User: The target is single-stranded DNA-binding protein from Bacillota.

Target sequence: MINQVTLVGRLTKDPEARKTMEGKSVLSVTIAVNRPYKNQQGQIDADFVLCTIWNRAADNTEKYCRKGSVVGVTGRIQTRYFENDQGKRTYITEVVAENIRFLDSKQASPVTPEPSKKEPIELPF

Starting nanobody, numbered sequentially rather than by an antibody scheme: QLQLVESGGGLVQAGGSMRLSCAASRNTEDMSMGWHRQAPGKQRELVAKIYFTATDYADSVKGRFTISRDNTKNTVYLQMNSLKVEDTAVYYCAAIDYQRPKEYWGQGTQVTVSS

Folding the sequences together gives this model.
């Protein structure tokens, strides 16, 4: 059984970790990965990869990364789905991170952090 | 909880143009945003969707409709040109948040194309 993904890319949004009902930290974030070639308009397109990061790695990513931060991710592909009220399924393919390395947090412009607006999934405050 | 509010619908003559707006109550930059429509007696159908830089359109509207977004305003637009009577429908804004996951719907705006 071989299931391995390695990618380097930039966070598309400021990472916000959340807590599960079991108290585990989880972070879902999309990573933009540039293609190694230009399209017909001379532009470099990106692939947008949904990643899920758990536990201490999730907390560290939230603490040290922002929109535009460069990260290296190793992990595995996982599939899941959700159903709407009419039983229609939407399938999701994601990378579940096993390791994440912070490679460059240089940002294109300043981003004012949203103060104290973090909502745990299932923790009393 | 994400609220989506459509605007810009109304009555227009065939061959005319109209722009729909969908204002979101918070940032949707990392969501799939789209427009669906439902004509009387018909099933709801996808019209257009946008996810980051990728767009997709129903065949019946290609070349006539354009989806776009302005993330600074949390707003998605549908520019509808060369309107036909068969474009008459209620148009719904939808968002899919793959991270939760969850889908969200607006209440719809009526577009009526008269001949």
């Amino acid at each position: 059984m071989i299931n391995q993904v390695t990618l380097v890319g930039r966070l598309t949004k400021d990472p916000e970790a959340r807590k599960t009902m079991e108290g585990k930290s989880v972070l879902s974030v999309t990573i933009a990965v540039n293609r190694p070639y230009k399209n017909q308009q001379g532009q470099i397109d990106a692939d947008f990869v949904l990643c899920t990061i758990w536990n201490r790695a999730a907390d560290n990513t939230e603490k040290y990364c922002r929109k535009g931060s460069v990260v290296g991710v190793t992990g595995r592909i996982q599939t899941r789905y959700f159903e709407n009220d009419q039983g229609k399924r939407t399938y999701i393919t994601e990378v579940v991170a096993e390791n994440i390395r912070f490679l460059d947090s240089k940002q294109a412009s300043p981003v004012t952090p949203e103060p104290s607006k973090k909502e745990p999934i299932e923790l009393p405050f | 909880q994400l609220q989506l509010v459509e605007s810009g619908g109304g009555l227009v003559q065939a061959g005319g143009s109209m722009r729909l707006s969908c204002a979101a109550s918070r940032n949707t930059e990392d969501m799939s945003m789209g427009w669906h429509r439902q004509a009387p007696g018909k099933q709801r159908e996808l019209v257009a969707k946008i996810y980051f830089t990728a767009t997709d359109y129903a065949d019946s509207v290609k070349g006539r409709f354009t989806i776009s977004r302005d993330n600074t305003k949390n707003t998605v637009y549908l520019q509808m040109n060369s309107l036909k009577v068969e474009d008459t429908a209620v148009y719904y804004c939808a968002a899919i948040d793959y991270q939760r996951p969850k889908e969200y719907w607006g209440q719809g705006t009526q577009v009526t194309v008269s001949s």

Expert: All the structures and binding outcomes discussed here are computed predictions, not measurements.

User: The first design makes the replacement P101F in CDR3, where the binder's Pro101 rests against target Phe82 and Ile92. What happens?

Expert: It is predicted to bind better than the starting nanobody and becomes the incumbent, the design that further replacements build on. Phe101 keeps both contacts and also reaches Leu123 and Pro124 in a target loop, so the larger ring probably fills out a hydrophobic patch. Elsewhere in the binder, Glu103 moves its hydrogen bond from target Asn84 to Thr90, Tyr98 loses a backbone hydrogen bond to target Arg80, and Gln99 stops leaning on target Ser28.

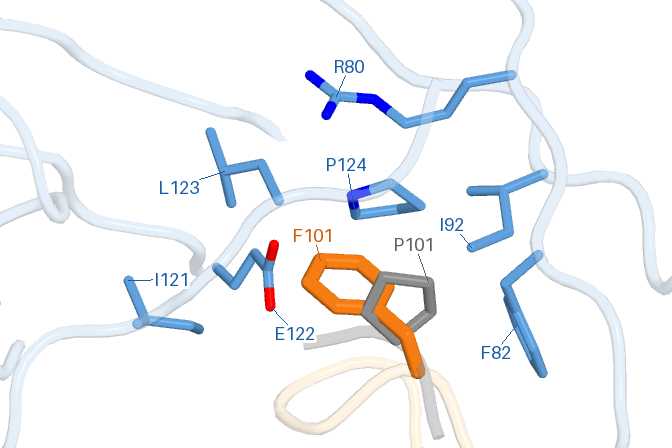
P101F, with the old side chain gray, the new one orange and target residues, including Phe82, Ile92, Leu123 and Pro124, blue. Here and below, any dashes link polar atoms that lie close in one sampled model; a bond that most other predictions lack is treated as absent in the text.

User: What about F101W, which puts a larger ring where Phe101 meets target Phe82, Ile92, Leu123 and Pro124?

Expert: That is expected to hurt a great deal. Trp101 lies against target Arg80 and Phe82 but gives up Ile92, Leu123 and Pro124. The indole seems not to fit where the phenyl ring sits, and Phe101 stays.

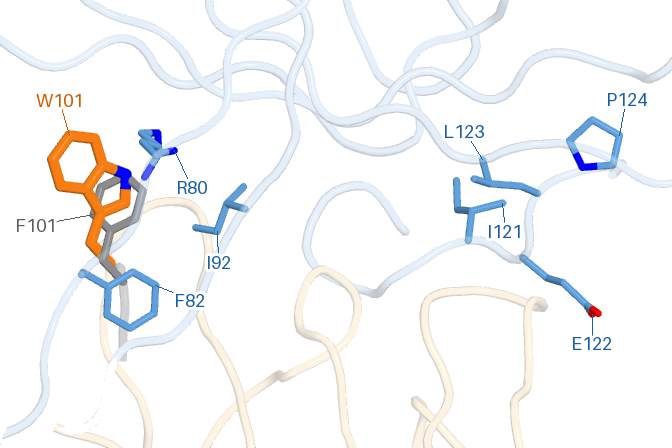
F101W beside target Arg80, Phe82, Ile92, Leu123 and Pro124.

User: In CDR2, Tyr51 hydrogen-bonds to target Thr30 and lies against both it and Phe48. How does Y51T fare?

Expert: This design is predicted to bind far worse than the incumbent. It cannot be placed reliably on the target, so there are no new contacts to describe. Threonine retains a hydroxyl but presumably lacks the reach and broad surface of the ring.

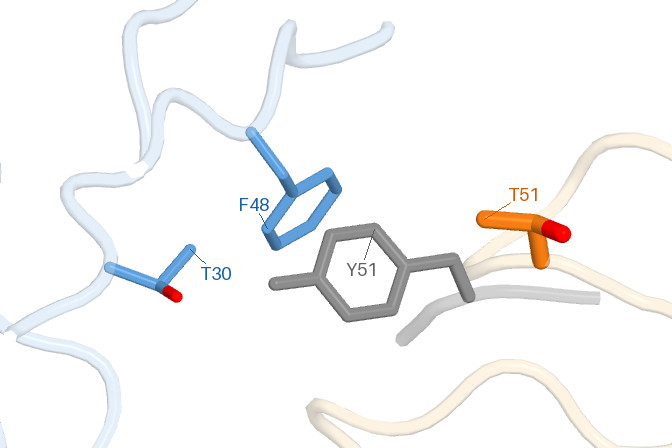
Y51T with target Thr30 and Phe48.

User: Suppose S32A and M33V are made together in CDR1, where neither original residue touches the target consistently.

Expert: The pair is expected to hurt badly. Ala32 and Val33 likewise make no lasting contact, although binder Gln99 now meets target Ser28 and binder Phe101 meets target Arg80. These contacts do not explain the loss. The nanobody's own loop may be disturbed, but this design cannot separate the two replacements.

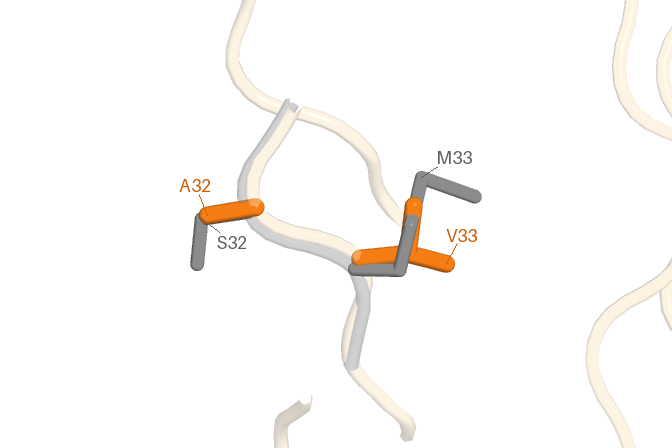
S32A and M33V, with no target residue near enough to draw.

User: And M33V alone, given that Met33 has no stable partner on the target?

Expert: Predicted binding is about unchanged, and the incumbent keeps Met33. Val33 finds no partner either, while binder Gln99 again settles against target Ser28. This points to S32A, alone or in combination with M33V, as the source of the previous loss. A residue can apparently matter without contacting the target.

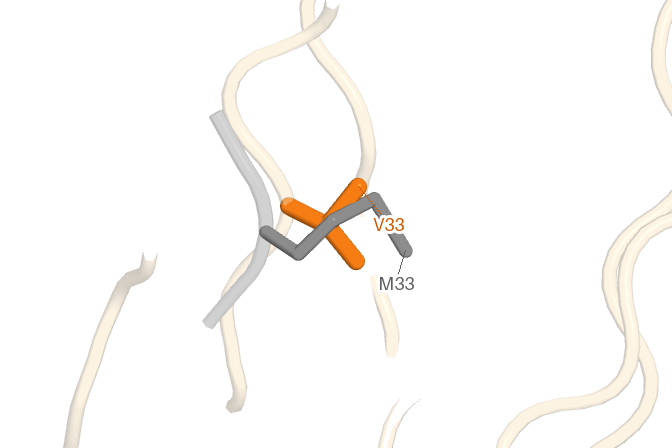
M33V, with no target residue within drawing distance.

User: F101I puts a branched aliphatic side chain where the binder's ring touches target Phe82, Ile92, Leu123 and Pro124. What follows?

Expert: The design is predicted to bind much worse. Ile101 contacts target Arg80, Phe82 and Ile92 but misses Leu123 and Pro124. Proline, tryptophan and isoleucine all lack those loop contacts, which suggests that the shape of phenylalanine matters beyond its hydrophobicity.

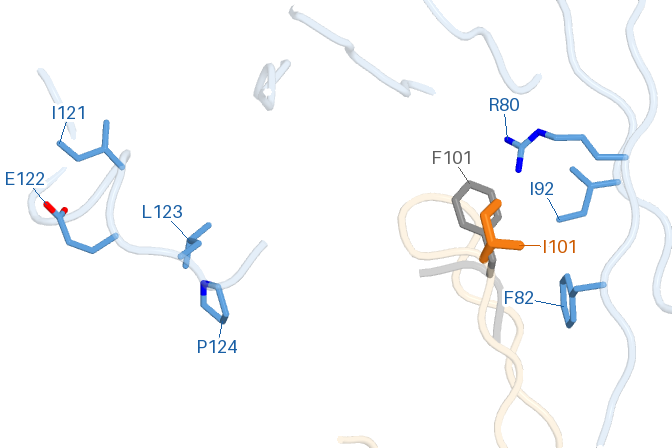
F101I among target Arg80, Phe82, Ile92, Leu123 and Pro124.

User: Glu29 in CDR1 forms a salt bridge with target Lys67. What does E29M do?

Expert: It is expected to hurt severely. Met29 has no persistent contact with the target. Methionine is long and flexible like glutamate but uncharged, so the missing attraction to the lysine is the likely cause.

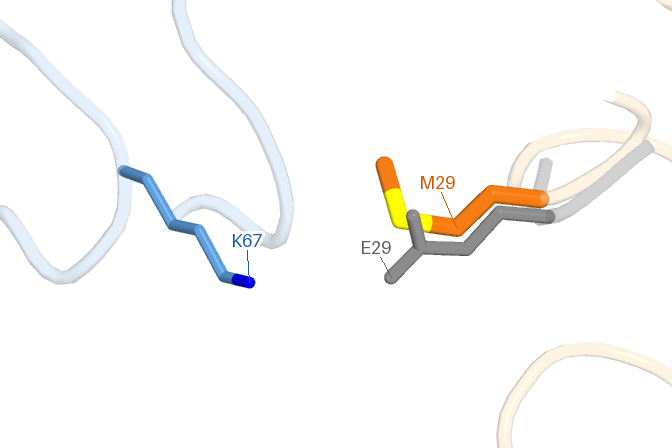
E29M and target Lys67.

User: In CDR3, Tyr98 sits against target Leu50 and Ile92. How does Y98L compare?

Expert: Far worse binding is predicted. Leu98 holds on to target Ile92 but loses Leu50, and the nanobody shifts its position. Binder Phe101 now touches target Arg80, while binder Glu103 contacts and hydrogen-bonds to target Asn84. Leucine may be too short to span the surface that tyrosine covers.

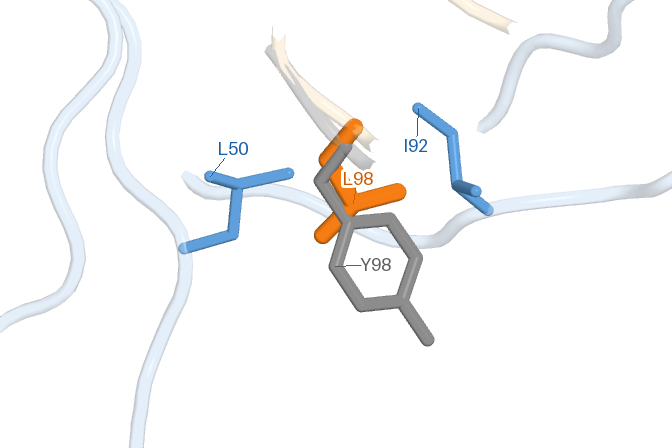
Y98L next to target Leu50 and Ile92.

User: Ile96, also in CDR3, only grazes target Phe82 and Thr90. What about I96H?

Expert: This replacement is expected to hurt greatly. No dependable arrangement of the complex emerges, so contacts cannot supply a reason. One possibility is that a flat, polar ring fits poorly in a space suited to a branched hydrocarbon.

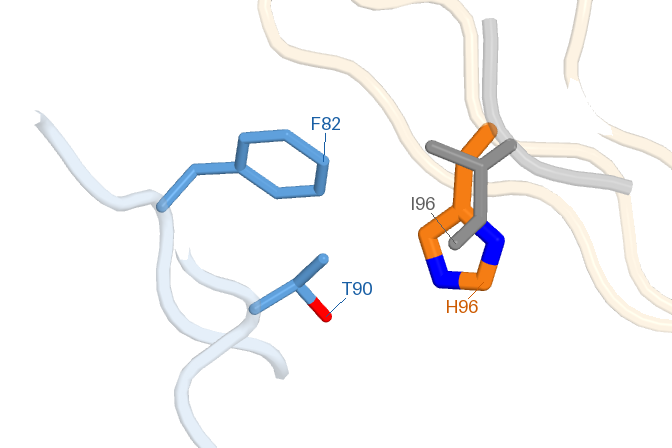
I96H near target Phe82 and Thr90.

User: How about I96L, at that same light contact with target Phe82 and Thr90?

Expert: It is predicted to bind worse. Leu96 actually presses more closely on both target residues, and binder Gln99 and Phe101 gain contacts with target Ser28 and Arg80, respectively. However, binder Glu103 loses its hydrogen bond to target Thr90. Moving the branch point may nudge the CDR3 loop, and closer packing at one position need not benefit the whole interface.

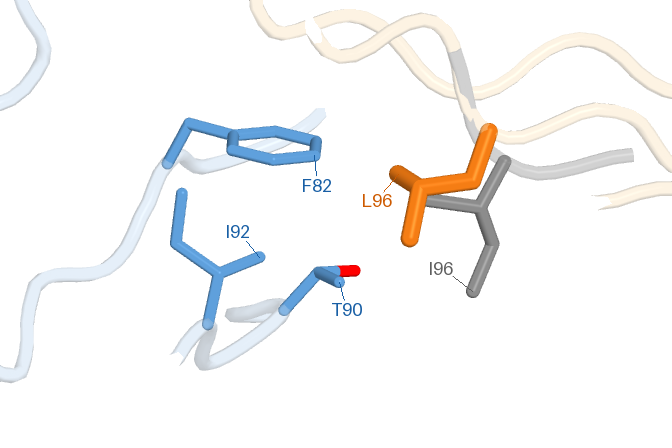
I96L with target Phe82, Thr90 and Ile92.

User: Consider M31F with Y98F. Met31 in CDR1 has no regular target contact, while Tyr98 in CDR3 covers target Leu50 and Ile92.

Expert: Together they are expected to hurt substantially. Phe31 gains no stable contact, Phe98 still covers target Leu50 and Ile92, and binder Phe101 picks up target Arg80. Nothing there accounts for the drop, and neither replacement can be singled out from this design.

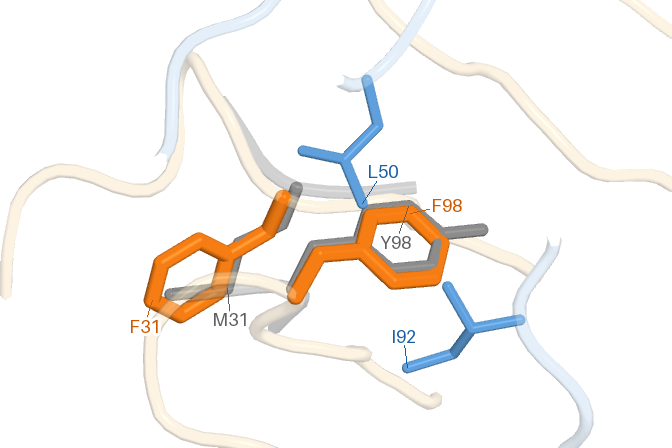
M31F and Y98F, shown with target Leu50 and Ile92.

User: Thr53 in CDR2 just brushes target Phe48. What is the effect of T53Q?

Expert: The nanobody is predicted to bind worse. Gln53 makes fuller contact with target Phe48, and binder Gln99 rests on target Ser28, so the contacts leave the result unexplained. Holding a longer, flexible polar side chain in place may cost more than it returns.

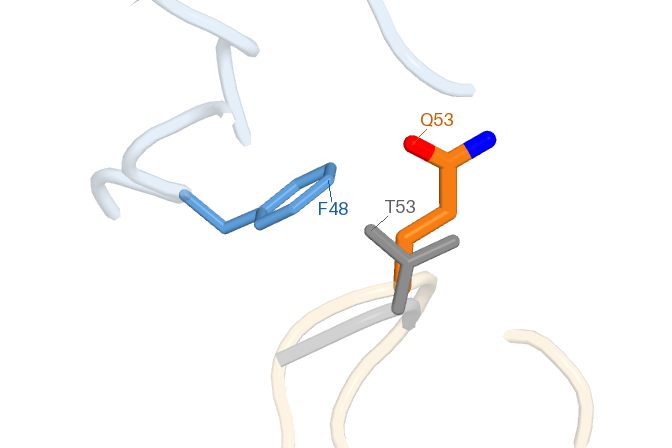
T53Q beside target Phe48.

User: What does Y98F do by itself, removing only the hydroxyl from the binder ring that lies on target Leu50 and Ile92?

Expert: It is expected to hurt, though less than when paired with M31F, which suggests that M31F adds its own penalty. Phe98 keeps both contacts, and binder Phe101 again meets target Arg80. The hydroxyl appears useful, although the contacts do not show why. Both leucine and phenylalanine fall short of tyrosine here.

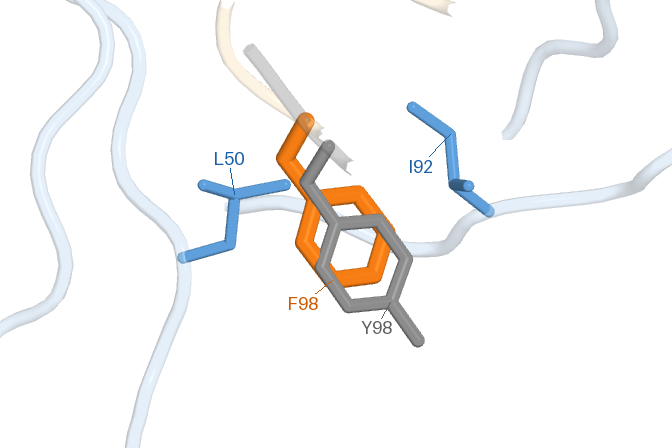
Y98F against target Leu50 and Ile92.

User: Gln99 in CDR3 hydrogen-bonds to the backbone of target Ser28. How does Q99H turn out?

Expert: This design is predicted to bind better and becomes the incumbent, carrying P101F and Q99H. His99 retains the backbone bond, adds hydrogen bonds to target Ser28 and Thr30, and nestles along Ser28, Val29 and Thr30. Its compact ring probably suits this hydroxyl-bearing strand by offering polar atoms and a flat surface at once.

Binder Phe101 also reaches target Ile121, and binder Glu103 switches its hydrogen bond from target Thr90 back to Asn84. One possible drawback is that binder Arg100 approaches the similarly charged target Lys13.

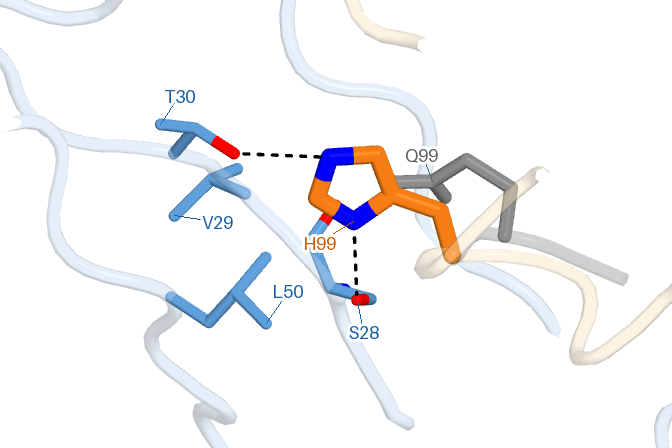
Q99H with target Ser28, Val29, Thr30 and Leu50.

User: In this incumbent, binder Ile96 still only skims target Phe82 and Thr90. What about I96N?

Expert: Worse binding is predicted. Asn96 touches the same residues just as lightly, and binder Glu103 regains a hydrogen bond to target Thr90. With histidine, leucine and asparagine all unfavorable, isoleucine's hydrophobic, beta-branched shape may matter mainly for supporting the loop.

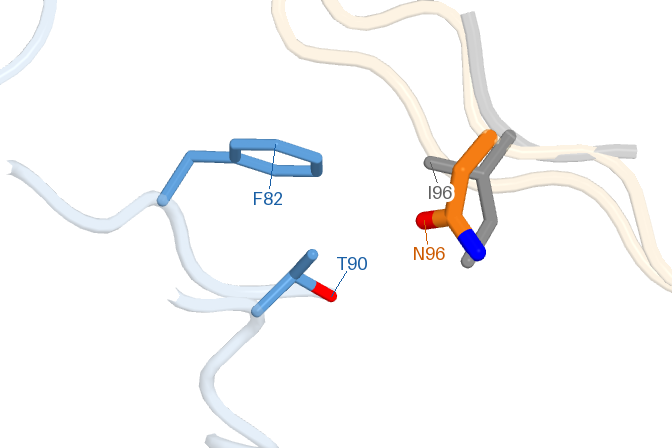
I96N alongside target Phe82 and Thr90.

User: Take D30E and Y51W together. Asp30 in CDR1 lies against target Lys13 and forms a salt bridge with it, while Tyr51 in CDR2 now makes only glancing contact with target Thr30 and Leu50.

Expert: The combination is expected to help, and both replacements join the incumbent. Glu30 stays against target Lys13 but trades the salt bridge for a hydrogen bond to target Thr12. Binder Glu29 takes up a salt bridge with that lysine, and binder Arg100 is no longer close to it. Trp51 spreads over target Thr30, Phe48 and Leu50. A broader aromatic surface and better arranged charges are both plausible reasons, but neither replacement is tested alone.

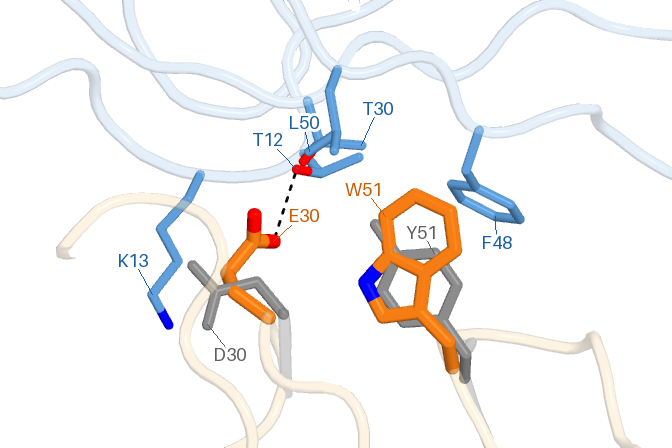
D30E and Y51W with target Thr12, Lys13, Thr30, Phe48 and Leu50.

User: Binder Glu29 now pairs with target Lys13 and Lys67. What happens with E29D, which keeps the charge on a shorter side chain?

Expert: It is predicted to bind about as well, so the incumbent keeps Glu29. Asp29 loses both salt bridges and only grazes target Lys13, while binder Thr53 gains contact with target Phe48. Given the large loss with methionine, a negative charge near these lysines may matter more than exact pairing, although E29M is made in an earlier incumbent.

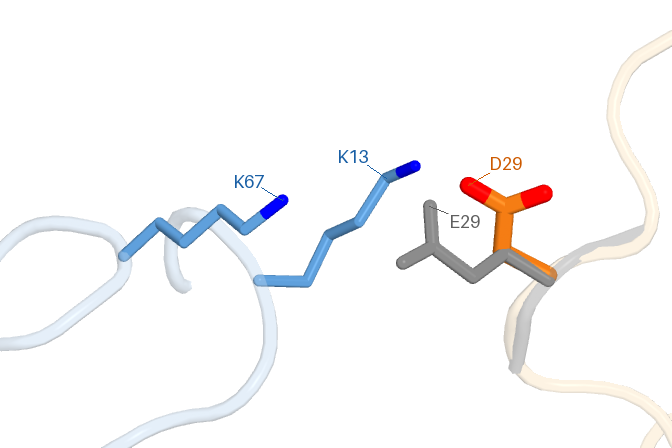
E29D near target Lys13 and Lys67.

User: Which design comes out best overall?

Expert: The incumbent carrying D30E, Y51W, Q99H and P101F. It is predicted to bind far better than the starting nanobody, and its interface is modelled with confidence.

Its sequence is: QLQLVESGGGLVQAGGSMRLSCAASRNTEEMSMGWHRQAPGKQRELVAKIWFTATDYADSVKGRFTISRDNTKNTVYLQMNSLKVEDTAVYYCAAIDYHRFKEYWGQGTQVTVSS

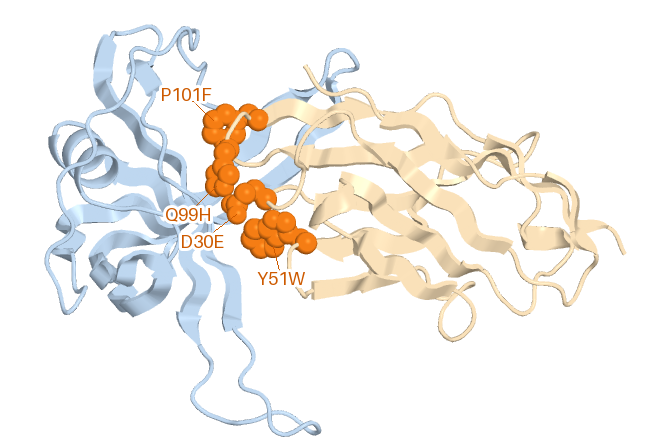
The whole final complex, with the target pale blue, the binder pale orange and the side chains that differ from the start as orange spheres.

User: What does this target want from a binder?

Expert: The predictions favor well-fitted rings across the target's strands. In CDR3, that means phenylalanine at 101 to link target Phe82 and Ile92 with Ile121, Leu123 and Pro124, tyrosine at 98 over target Leu50 and Ile92, and histidine at 99 to hydrogen-bond with target Ser28 and Thr30. In CDR2, Trp51 and the unchanged Phe52 cover the area around target Thr30 and Phe48.

They also favor acidic CDR1 residues near target Lys13 and Lys67: glutamate or aspartate at 29, and Glu30 when accompanied by Trp51. Binder Arg100 forms a salt bridge with target Glu16 despite lying near target Arg18, and binder Glu103 hydrogen-bonds to target Asn84, though neither position is varied.

In the binder, the predictions argue against losing the charge at 29, shrinking 51 to threonine, lengthening Thr53 to glutamine, or exchanging Tyr98 and Phe101 for merely similar hydrophobic residues. They also support keeping Ile96, and probably Met31 and Ser32, even though these touch the target little or not at all.